Client: The target is a bacterial transcriptional regulator of the ArsR family.

Target sequence: MTEQSSSYLLADLERLQRAADILKTVAHPARLAIINFLEAGEQAVAQICKALGAPQPSISHHLGLMKAKGILSSRRNGSQVFYAVANKNVIEVIHCVRMHGQDSESCTAGSAPE

Starting binder: GDDDDDDDDAASIAFTKAALRPLIRRLKRQGKSSSARDRLIELAERAIDSENLDALAEAFVFLAYAVKNPKIDESKYERFAKILEEKLNAQ

Predicted complex (target, then binder):
């Protein structure tokens, strides 16, 4: 009898579809670089541009897209705007992508085991 | 229009295709064949031949889930395959 499997599958499916939405947005070289920089905490837009060596219009485009998708959040403090990762599930999706996007035997995603 | 939208999609598509190929290989090696599992794999291979980022992303998460959960039943594979096929057929 498969009725219990069907109910359980619906709950799993919603989570997988959310993960797919995150993946669609973050599976991009510039966006991965931004998120890697933000893993340690929030940063001002100027700091992100400086760290990545990229012009502000390009960085703001990626930041805006990721904010609109709920991946990042922002706050204003005076003349500066700060961005942070909105929830830690994004980091887990990114680590999963890195593990499977490269050979998993050579992957040291996230914190190195050193 | 922004020209950035086209470049973003191309980069995301290329990245996601590269991540999906090893998952397909692992799933093929991992266990006993079933018609629903083979159908899901076939649809994931078709997603690689497409420029459909929605289908690629869903194929990735379904296959990653299946690789980590080799005991999932036929009905879960059927559901994944149906959803992926709908994405591949949708505009």
């Amino acid at each position: 009898m498969t009725e219990q499997s069907s109910s359980y599958l619906l709950a799993d499916l919603e989570r997988l579809q959310r993960a797919a939405d995150i993946l669609k947005t973050v599976a991009h070289p510039a966006r991965l670089a931004i998120i890697n920089f933000l893993e340690a905490g929030e940063q001002a837009v100027a700091q992100i541009c400086k760290a990545l060596g990229a012009p502000q219009p390009s960085i703001s485009h990626h930041l805006g897209l990721m904010k609109a998708k709920g991946i990042l959040s922002s706050r204003r403090n005076g003349s500066q705007v700060f961005y942070a990762v909105a929830n830690k599930n994004v980091i887990e999706v990114i680590h999963c992508v890195r593990m499977h996007g490269q050979d998993s035997e050579s992957c040291t995603a996230g914190s190195a085991p050193e | 229009g922004d020209d950035d939208d086209d470049d973003d999609d191309a980069a995301s598509i290329a990245f996601t295709k590269a991540a999906l190929r090893p998952l397909i290989r692992r799933l093929k090696r991992q266990g006993k064949s079933s018609s629903a599992r083979d159908r899901l794999i076939e649809l994931a291979e078709r997603a690689i031949d497409s420029e459909n980022l929605d289908a690629l992303a869903e194929a990735f998460v379904f296959l990653a889930y299946a690789v980590k959960n080799p005991k999932i039943d036929e009905s879960k594979y059927e559901r994944f395959a149906k959803i992926l096929e709908e994405k591949l057929n949708a505009q």

Consultant: None of these binders has been made or tested, so every structure and binding effect here is a prediction.

Client: What does the first candidate, with A57N, Y65R and F80N, do?

Consultant: It brings a large predicted loss, with no reliable placement on the target. In the starting binder, A57 nestles against target A20, L23 and K24, Y65 hydrogen-bonds to target D12, and both Y65 and F80 cover target L16. Polar replacements probably suit this largely hydrophobic face poorly, though no single swap can be blamed. The starting design stays the parent.

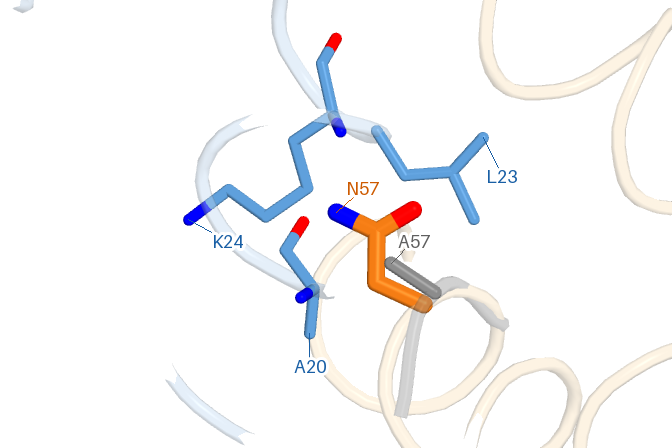
A57N, overlaid on the parent's pose near target A20, L23 and K24, with the old side chain gray, the new one orange and target residues blue. In every panel, a dashed line is a polar contact in that particular model; some don't hold up in repeat predictions, and the text doesn't count them.

Client: What about D2N with A19L?

Consultant: Predicted binding is improved, and this becomes the parent. In the binder's first helix, A19 only grazes target H100 and G101, whereas leucine reaches V97. Binder F15 also picks up target P29. Position 2, in a loop, has no lasting contact either way, so the added hydrophobic packing is the likelier cause.

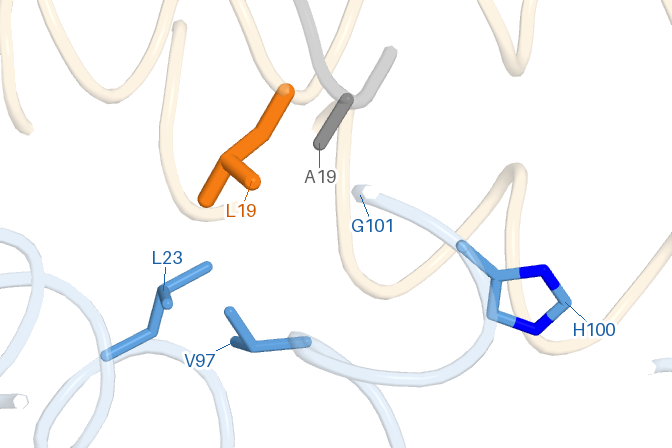
A19L beside target L23, V97, H100 and G101.

Client: And I72L, K76M and R79E?

Consultant: Predicted affinity is essentially unchanged, so the parent stays. Binder loop position 72 remains off the target. In the fourth helix, methionine lies against target L9 as lysine does, and E79 adds a contact with target L13. Neither positive charge appears essential here.

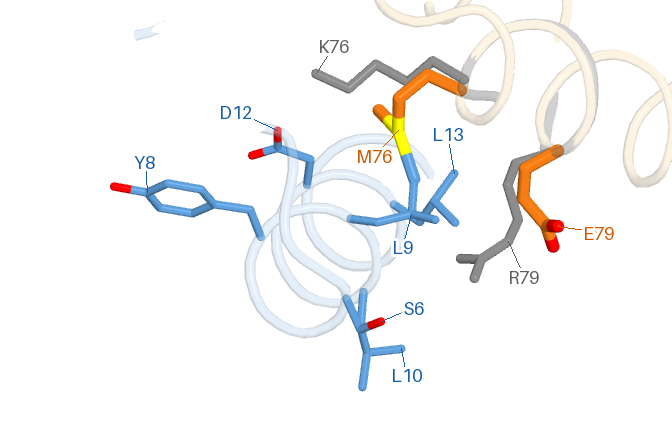
K76M and R79E with target L9, L10, D12 and L13.

Client: How do D5A and V67I fare?

Consultant: The modelled interaction holds about level, and neither is kept. Binder position 5 gives up a faint touch on target H61, while I67 just brushes target H100, which binder A64 now also meets. These look like minor changes at the rim.

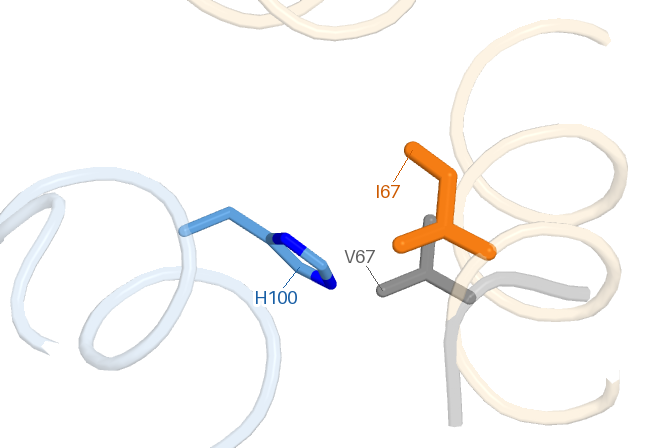
V67I near target H100.

Client: What happens with L23F, R26P and K68R?

Consultant: The modelled interaction gets weaker, and the swaps are dropped. Binder F23 meets target H100 as leucine does, but binder F60 loses its hold on that histidine. R68 merely skims target T108 and A109. Position 26 has no stable contact before or after, yet proline could distort the first helix, and the bulkier F23 could be displacing F60.

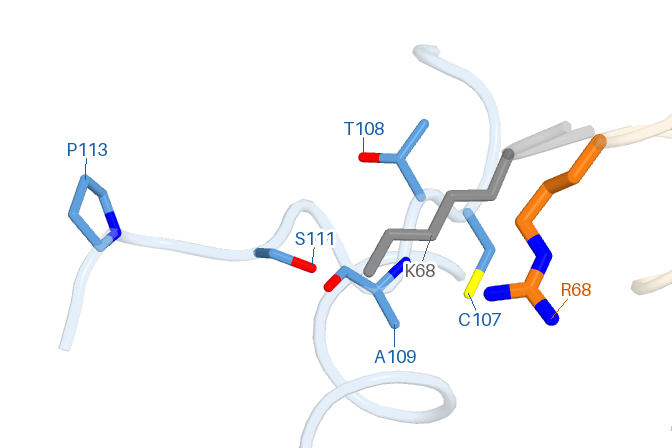
K68R near target C107, T108 and A109.

Client: What do S12H and R79K give?

Consultant: Predicted affinity is much lower, so the parent stands. Binder S12 hydrogen-bonds to the backbone of target A27, in a loop. Histidine bonds to the backbone of T25 instead and leans on A27 and H28, while binder K79 gains target L13. Despite these added contacts, I suspect the ring fits poorly where a small hydroxyl sits close to the backbone.

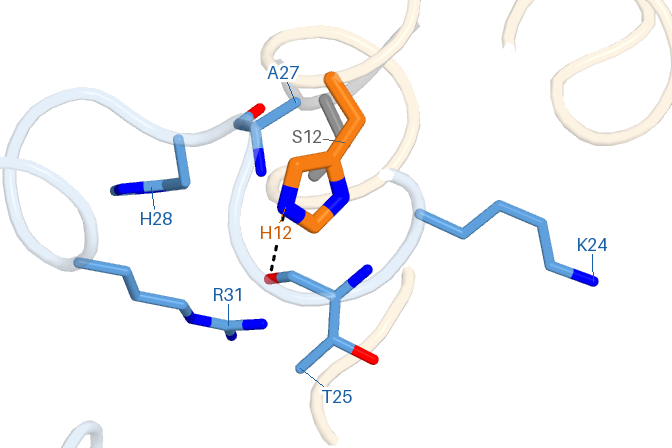
S12H among target T25, A27, H28 and R31.

Client: How about L23A with V61I?

Consultant: There is no clear predicted gain or loss, and the parent is retained. In the binder's third helix, I61 keeps valine's contacts with target L16, A19 and A20 and extends to target L23. Meanwhile binder A23 lets go of target H100, and binder F60 loses target V97. The effects may cancel, or each may be small.

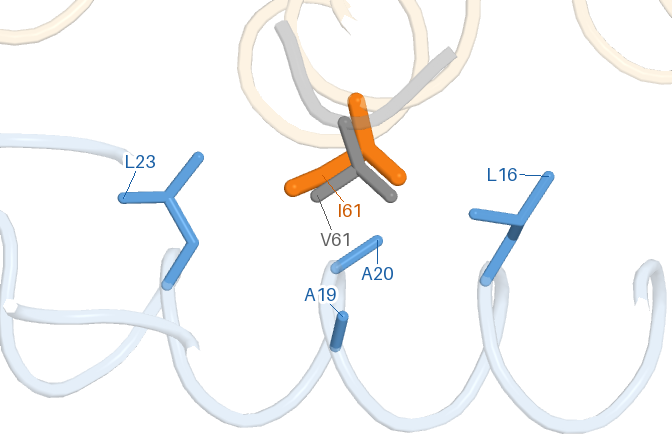
V61I against target L16, A19, A20 and L23.

Client: What follows from S12A, L19A and K68P?

Consultant: Predicted binding is sharply reduced, and none carries forward. Binder A12 still touches target A27 but lacks the hydroxyl for the backbone hydrogen bond. Returning position 19 to alanine gives up target V97. P68 makes no contact and might disturb the binder's third helix. Any of the three could contribute.

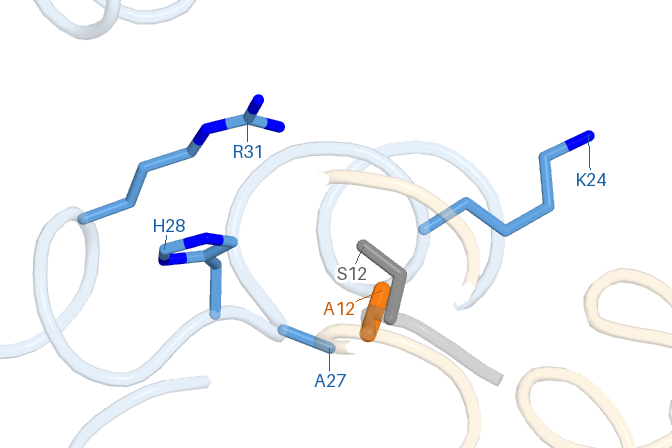
S12A beside target K24, A27, H28 and R31.

Client: And A11G, L53Y and F60Y together?

Consultant: The modelled interaction gets much weaker, leaving the parent in place. The binder's new tyrosines hydrogen-bond to the target backbone, Y53 at K24 and Y60 at C96. However, position 60 loses target V97 and H100, and binder F15, D54 and A57 each lose some packing. G11 hardly meets the target and may loosen its helix. The new bonds apparently cannot make up for a poorer fit.

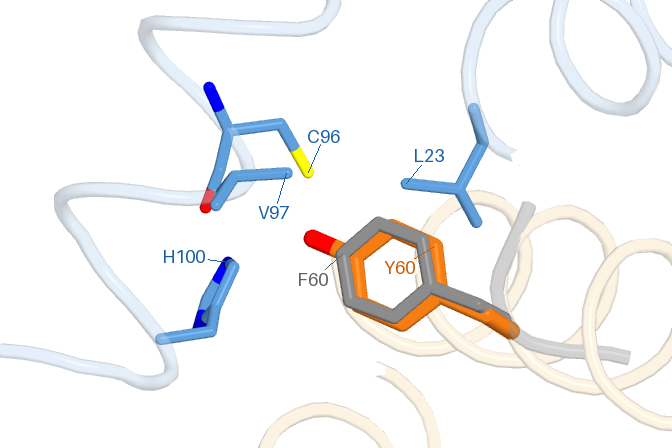
F60Y with target L23, C96, V97 and H100.

Client: What comes of A11V, V61I and K76M?

Consultant: Predicted affinity is higher, and this is the new parent. Binder A11 scarcely reaches target H28, whereas valine rests against both H28 and P29. I61 again adds target L23, M76 keeps target L9, and binder A64 gains target H100. Since V61I and K76M each appear earlier in neutral candidates, A11V is a plausible contributor, but it is not isolated.

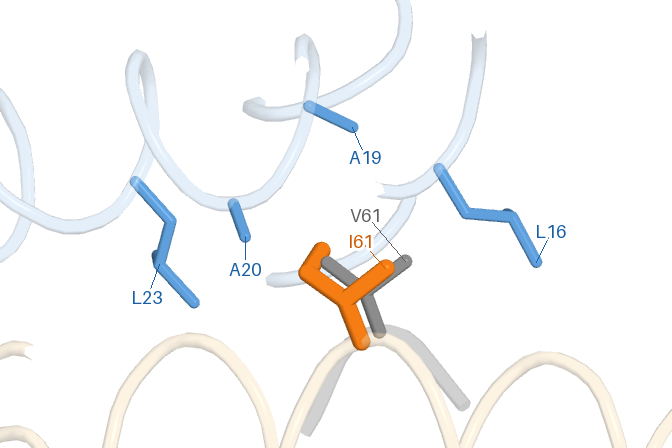
V61I alongside target L16, A19, A20 and L23.

Client: Where do F15H, D54I and E58R lead?

Consultant: To a predicted loss, so they are set aside. Binder H15 keeps phenylalanine's contacts with target A27, P29 and L32 and adds H28, but it is more polar in a mostly hydrophobic spot. I54 still touches target K24 but forfeits the salt bridge. R58 forms a different one with target D21, which seems insufficient compensation.

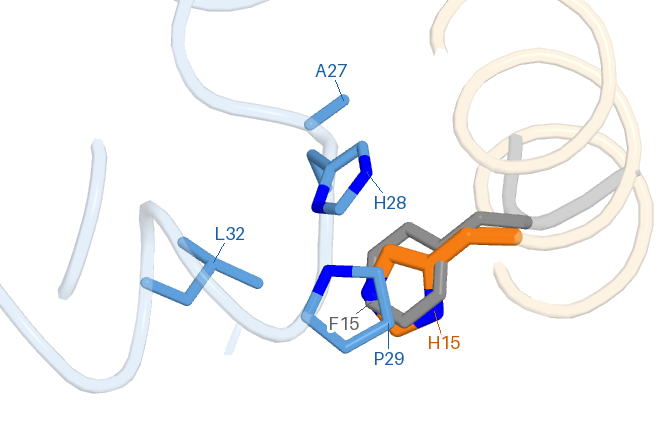
F15H near target A27, H28, P29 and L32.

Client: What about S12I and A57G?

Consultant: Predicted binding falls steeply, and the binder has no dependable pose, so the parent stays. Isoleucine cannot supply the hydrogen bond from binder S12 to target A27. Glycine removes the methyl that binder A57 sets against target L23 and K24, and it favors helices less. Either could undermine the fit.

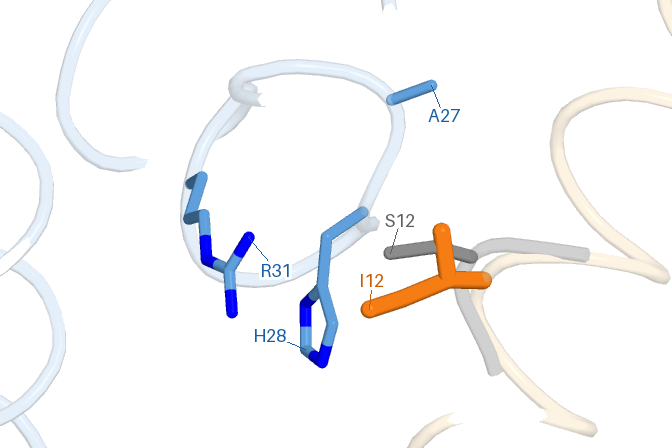
S12I, overlaid on the parent's pose, near target A27, H28 and R31.

Client: How does the binder take F62S, F80L and I83M?

Consultant: Predicted binding is about unchanged, and the swaps are not adopted. Both binder phenylalanines cover target L13 and L16; S62 leaves them and L80 only grazes them. M83 keeps target L13 and adds Q17, and binder M76 now reaches L13 too. The flexible methionines may compensate, or this end of the interface may simply be forgiving.

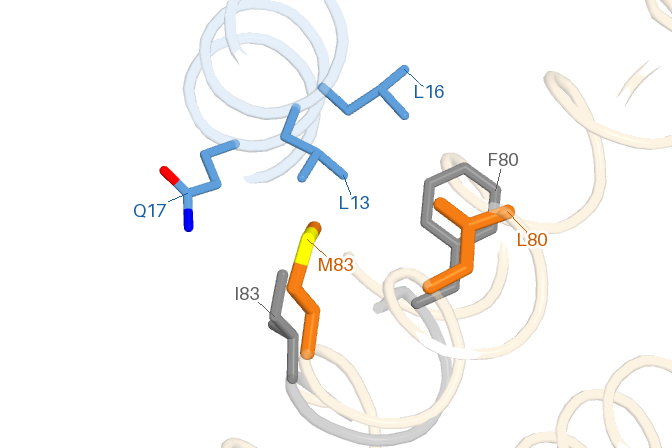
I83M and F80L with target L13, L16 and Q17.

Client: And D8E, K68R and I83L?

Consultant: Again predicted affinity hardly moves, and the parent remains. Binder E8 preserves aspartate's salt bridge to target R31 and hydrogen bond to target H61, while losing the bond to H28. R68 settles against target M99, and L83 adds target Q17. A longer acid seems acceptable at position 8.

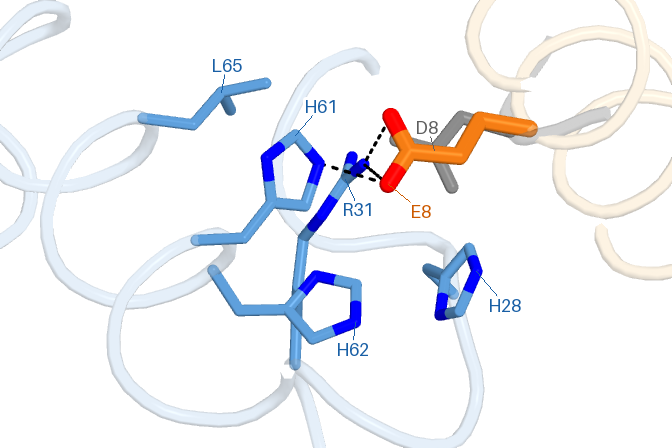
D8E among target H28, R31, H61 and H62.

Client: What is the result of V11F, F15V and A64L?

Consultant: A large predicted loss, with no trustworthy binding arrangement, so nothing is kept. In the parent, binder V11 and F15 share target P29, and binder A64 abuts target H100. Enlarging 11 and 64 may cause crowding, while shrinking 15 may leave a gap by target L32. Staying hydrophobic is apparently not enough.

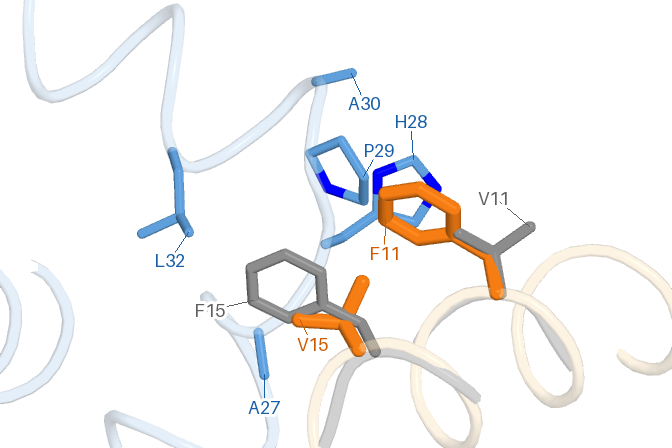
F15V and V11F, overlaid on the parent's pose, near target A27, H28, P29 and L32.

Client: What do E74D and I83A change?

Consultant: Predicted binding stays much the same, as does the parent. Binder position 74 is clear of the target with either acid, and A83 retains only a light touch on target L13 and Q17. Binder E58 and F62 gain contacts with Q17, while binder Y65 loses its hydrogen bond to target D12. Bulk at 83 looks dispensable.

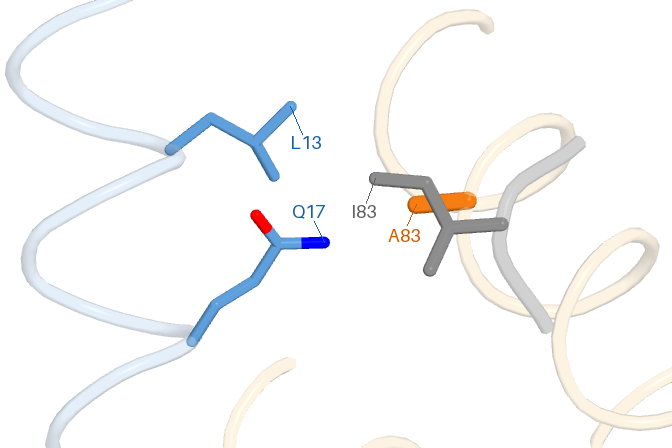
I83A beside target L13 and Q17.

Client: How do S12G, F15W and I61Y turn out?

Consultant: The modelled interaction is far weaker, and they are discarded. Binder G12 loses the hydrogen bond to target A27. W15 keeps target L32 and reaches V97 but leaves A27 and P29. Y61 keeps isoleucine's contacts and adds target V93 and C96. That extra reach probably cannot offset the loosened hold on the target's loop, and the larger rings may themselves fit badly.

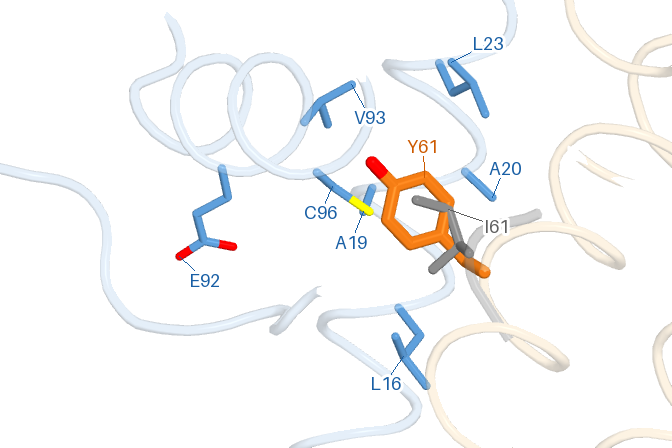
I61Y with target L16, A19, A20, L23, V93 and C96.

Client: What about F15Y, E58D and R79K?

Consultant: Predicted affinity is roughly level, so the parent holds. Binder Y15 keeps target A27, P29 and L32, suggesting room for a hydroxyl on the same ring. D58 stays marginal near target A20, and K79 meets target L13 as arginine does, although binder F62 loses that leucine.

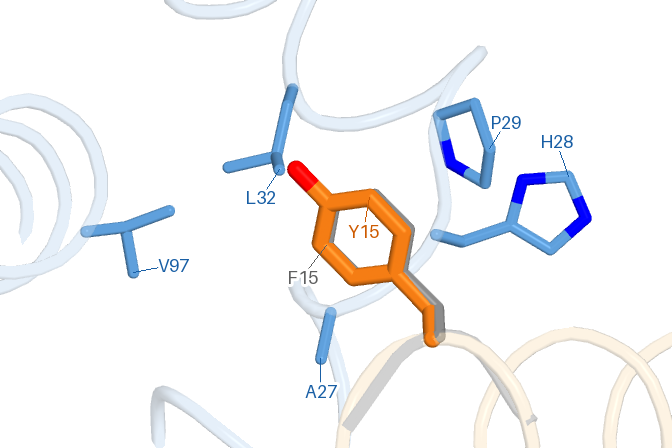
F15Y against target A27, H28, P29 and L32.

Client: And D8Y, I61M and R79Y?

Consultant: Predicted binding is greatly reduced, with no convincing pose, and the parent is kept. Tyrosine removes the charge that pairs binder D8 with target R31, and probably disrupts its hydrogen bonds to H28 and H61. That is my main suspect, though M61 might fit the patch around target A20 less well, and Y79 adds bulk by target L13.

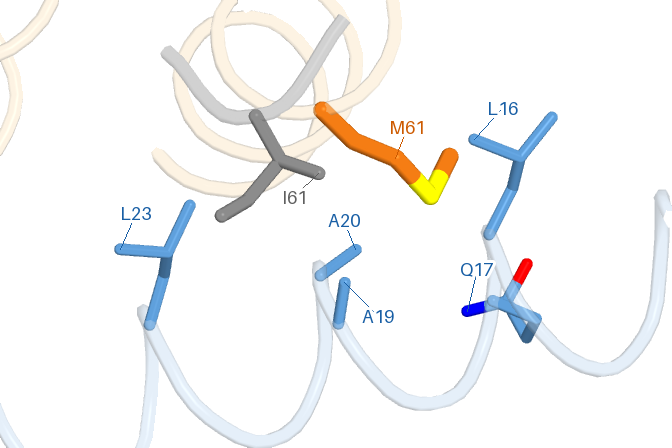
I61M near target L16, A19, A20 and L23.

Client: Which design comes out best overall?

Consultant: The one carrying D2N, A11V, A19L, V61I and K76M. Its predicted binding is far stronger than the starting binder's, and its modelled interface is confident.

Final binder: GNDDDDDDDAVSIAFTKALLRPLIRRLKRQGKSSSARDRLIELAERAIDSENLDALAEAFIFLAYAVKNPKIDESMYERFAKILEEKLNAQ

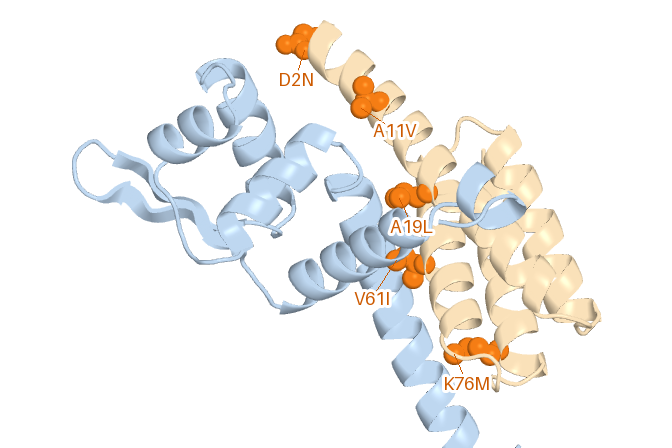
The final complex, with the target pale blue, the binder pale orange and side chains that differ from the start as orange spheres.

Client: So what does this target want from a binder?

Consultant: The predictions favor precise polar anchors beside well-fitted hydrophobic side chains, though grouped swaps make each assignment an inference. In the binder's first helix, they favor an acid at 8 for target R31 and H61, and serine at 12 for the A27 backbone; every candidate replacing that serine shows a large predicted loss. Nearby, they favor valine at 11 and phenylalanine or tyrosine at 15 around target P29, and leucine at 19 for target V97.

In the third helix, they favor aspartate at 54 for target K24, alanine at 57, phenylalanine at 60, and isoleucine or valine at 61, all gathered around target L23 and its neighbors. Binder positions 62, 76, 79, 80 and 83, facing target L9, L13 and L16, seem more tolerant. The predictions argue against stripping the polar anchors, making several hydrophobic contacts polar at once, forcing bulk into snug sites, or putting proline or glycine into the binding helices.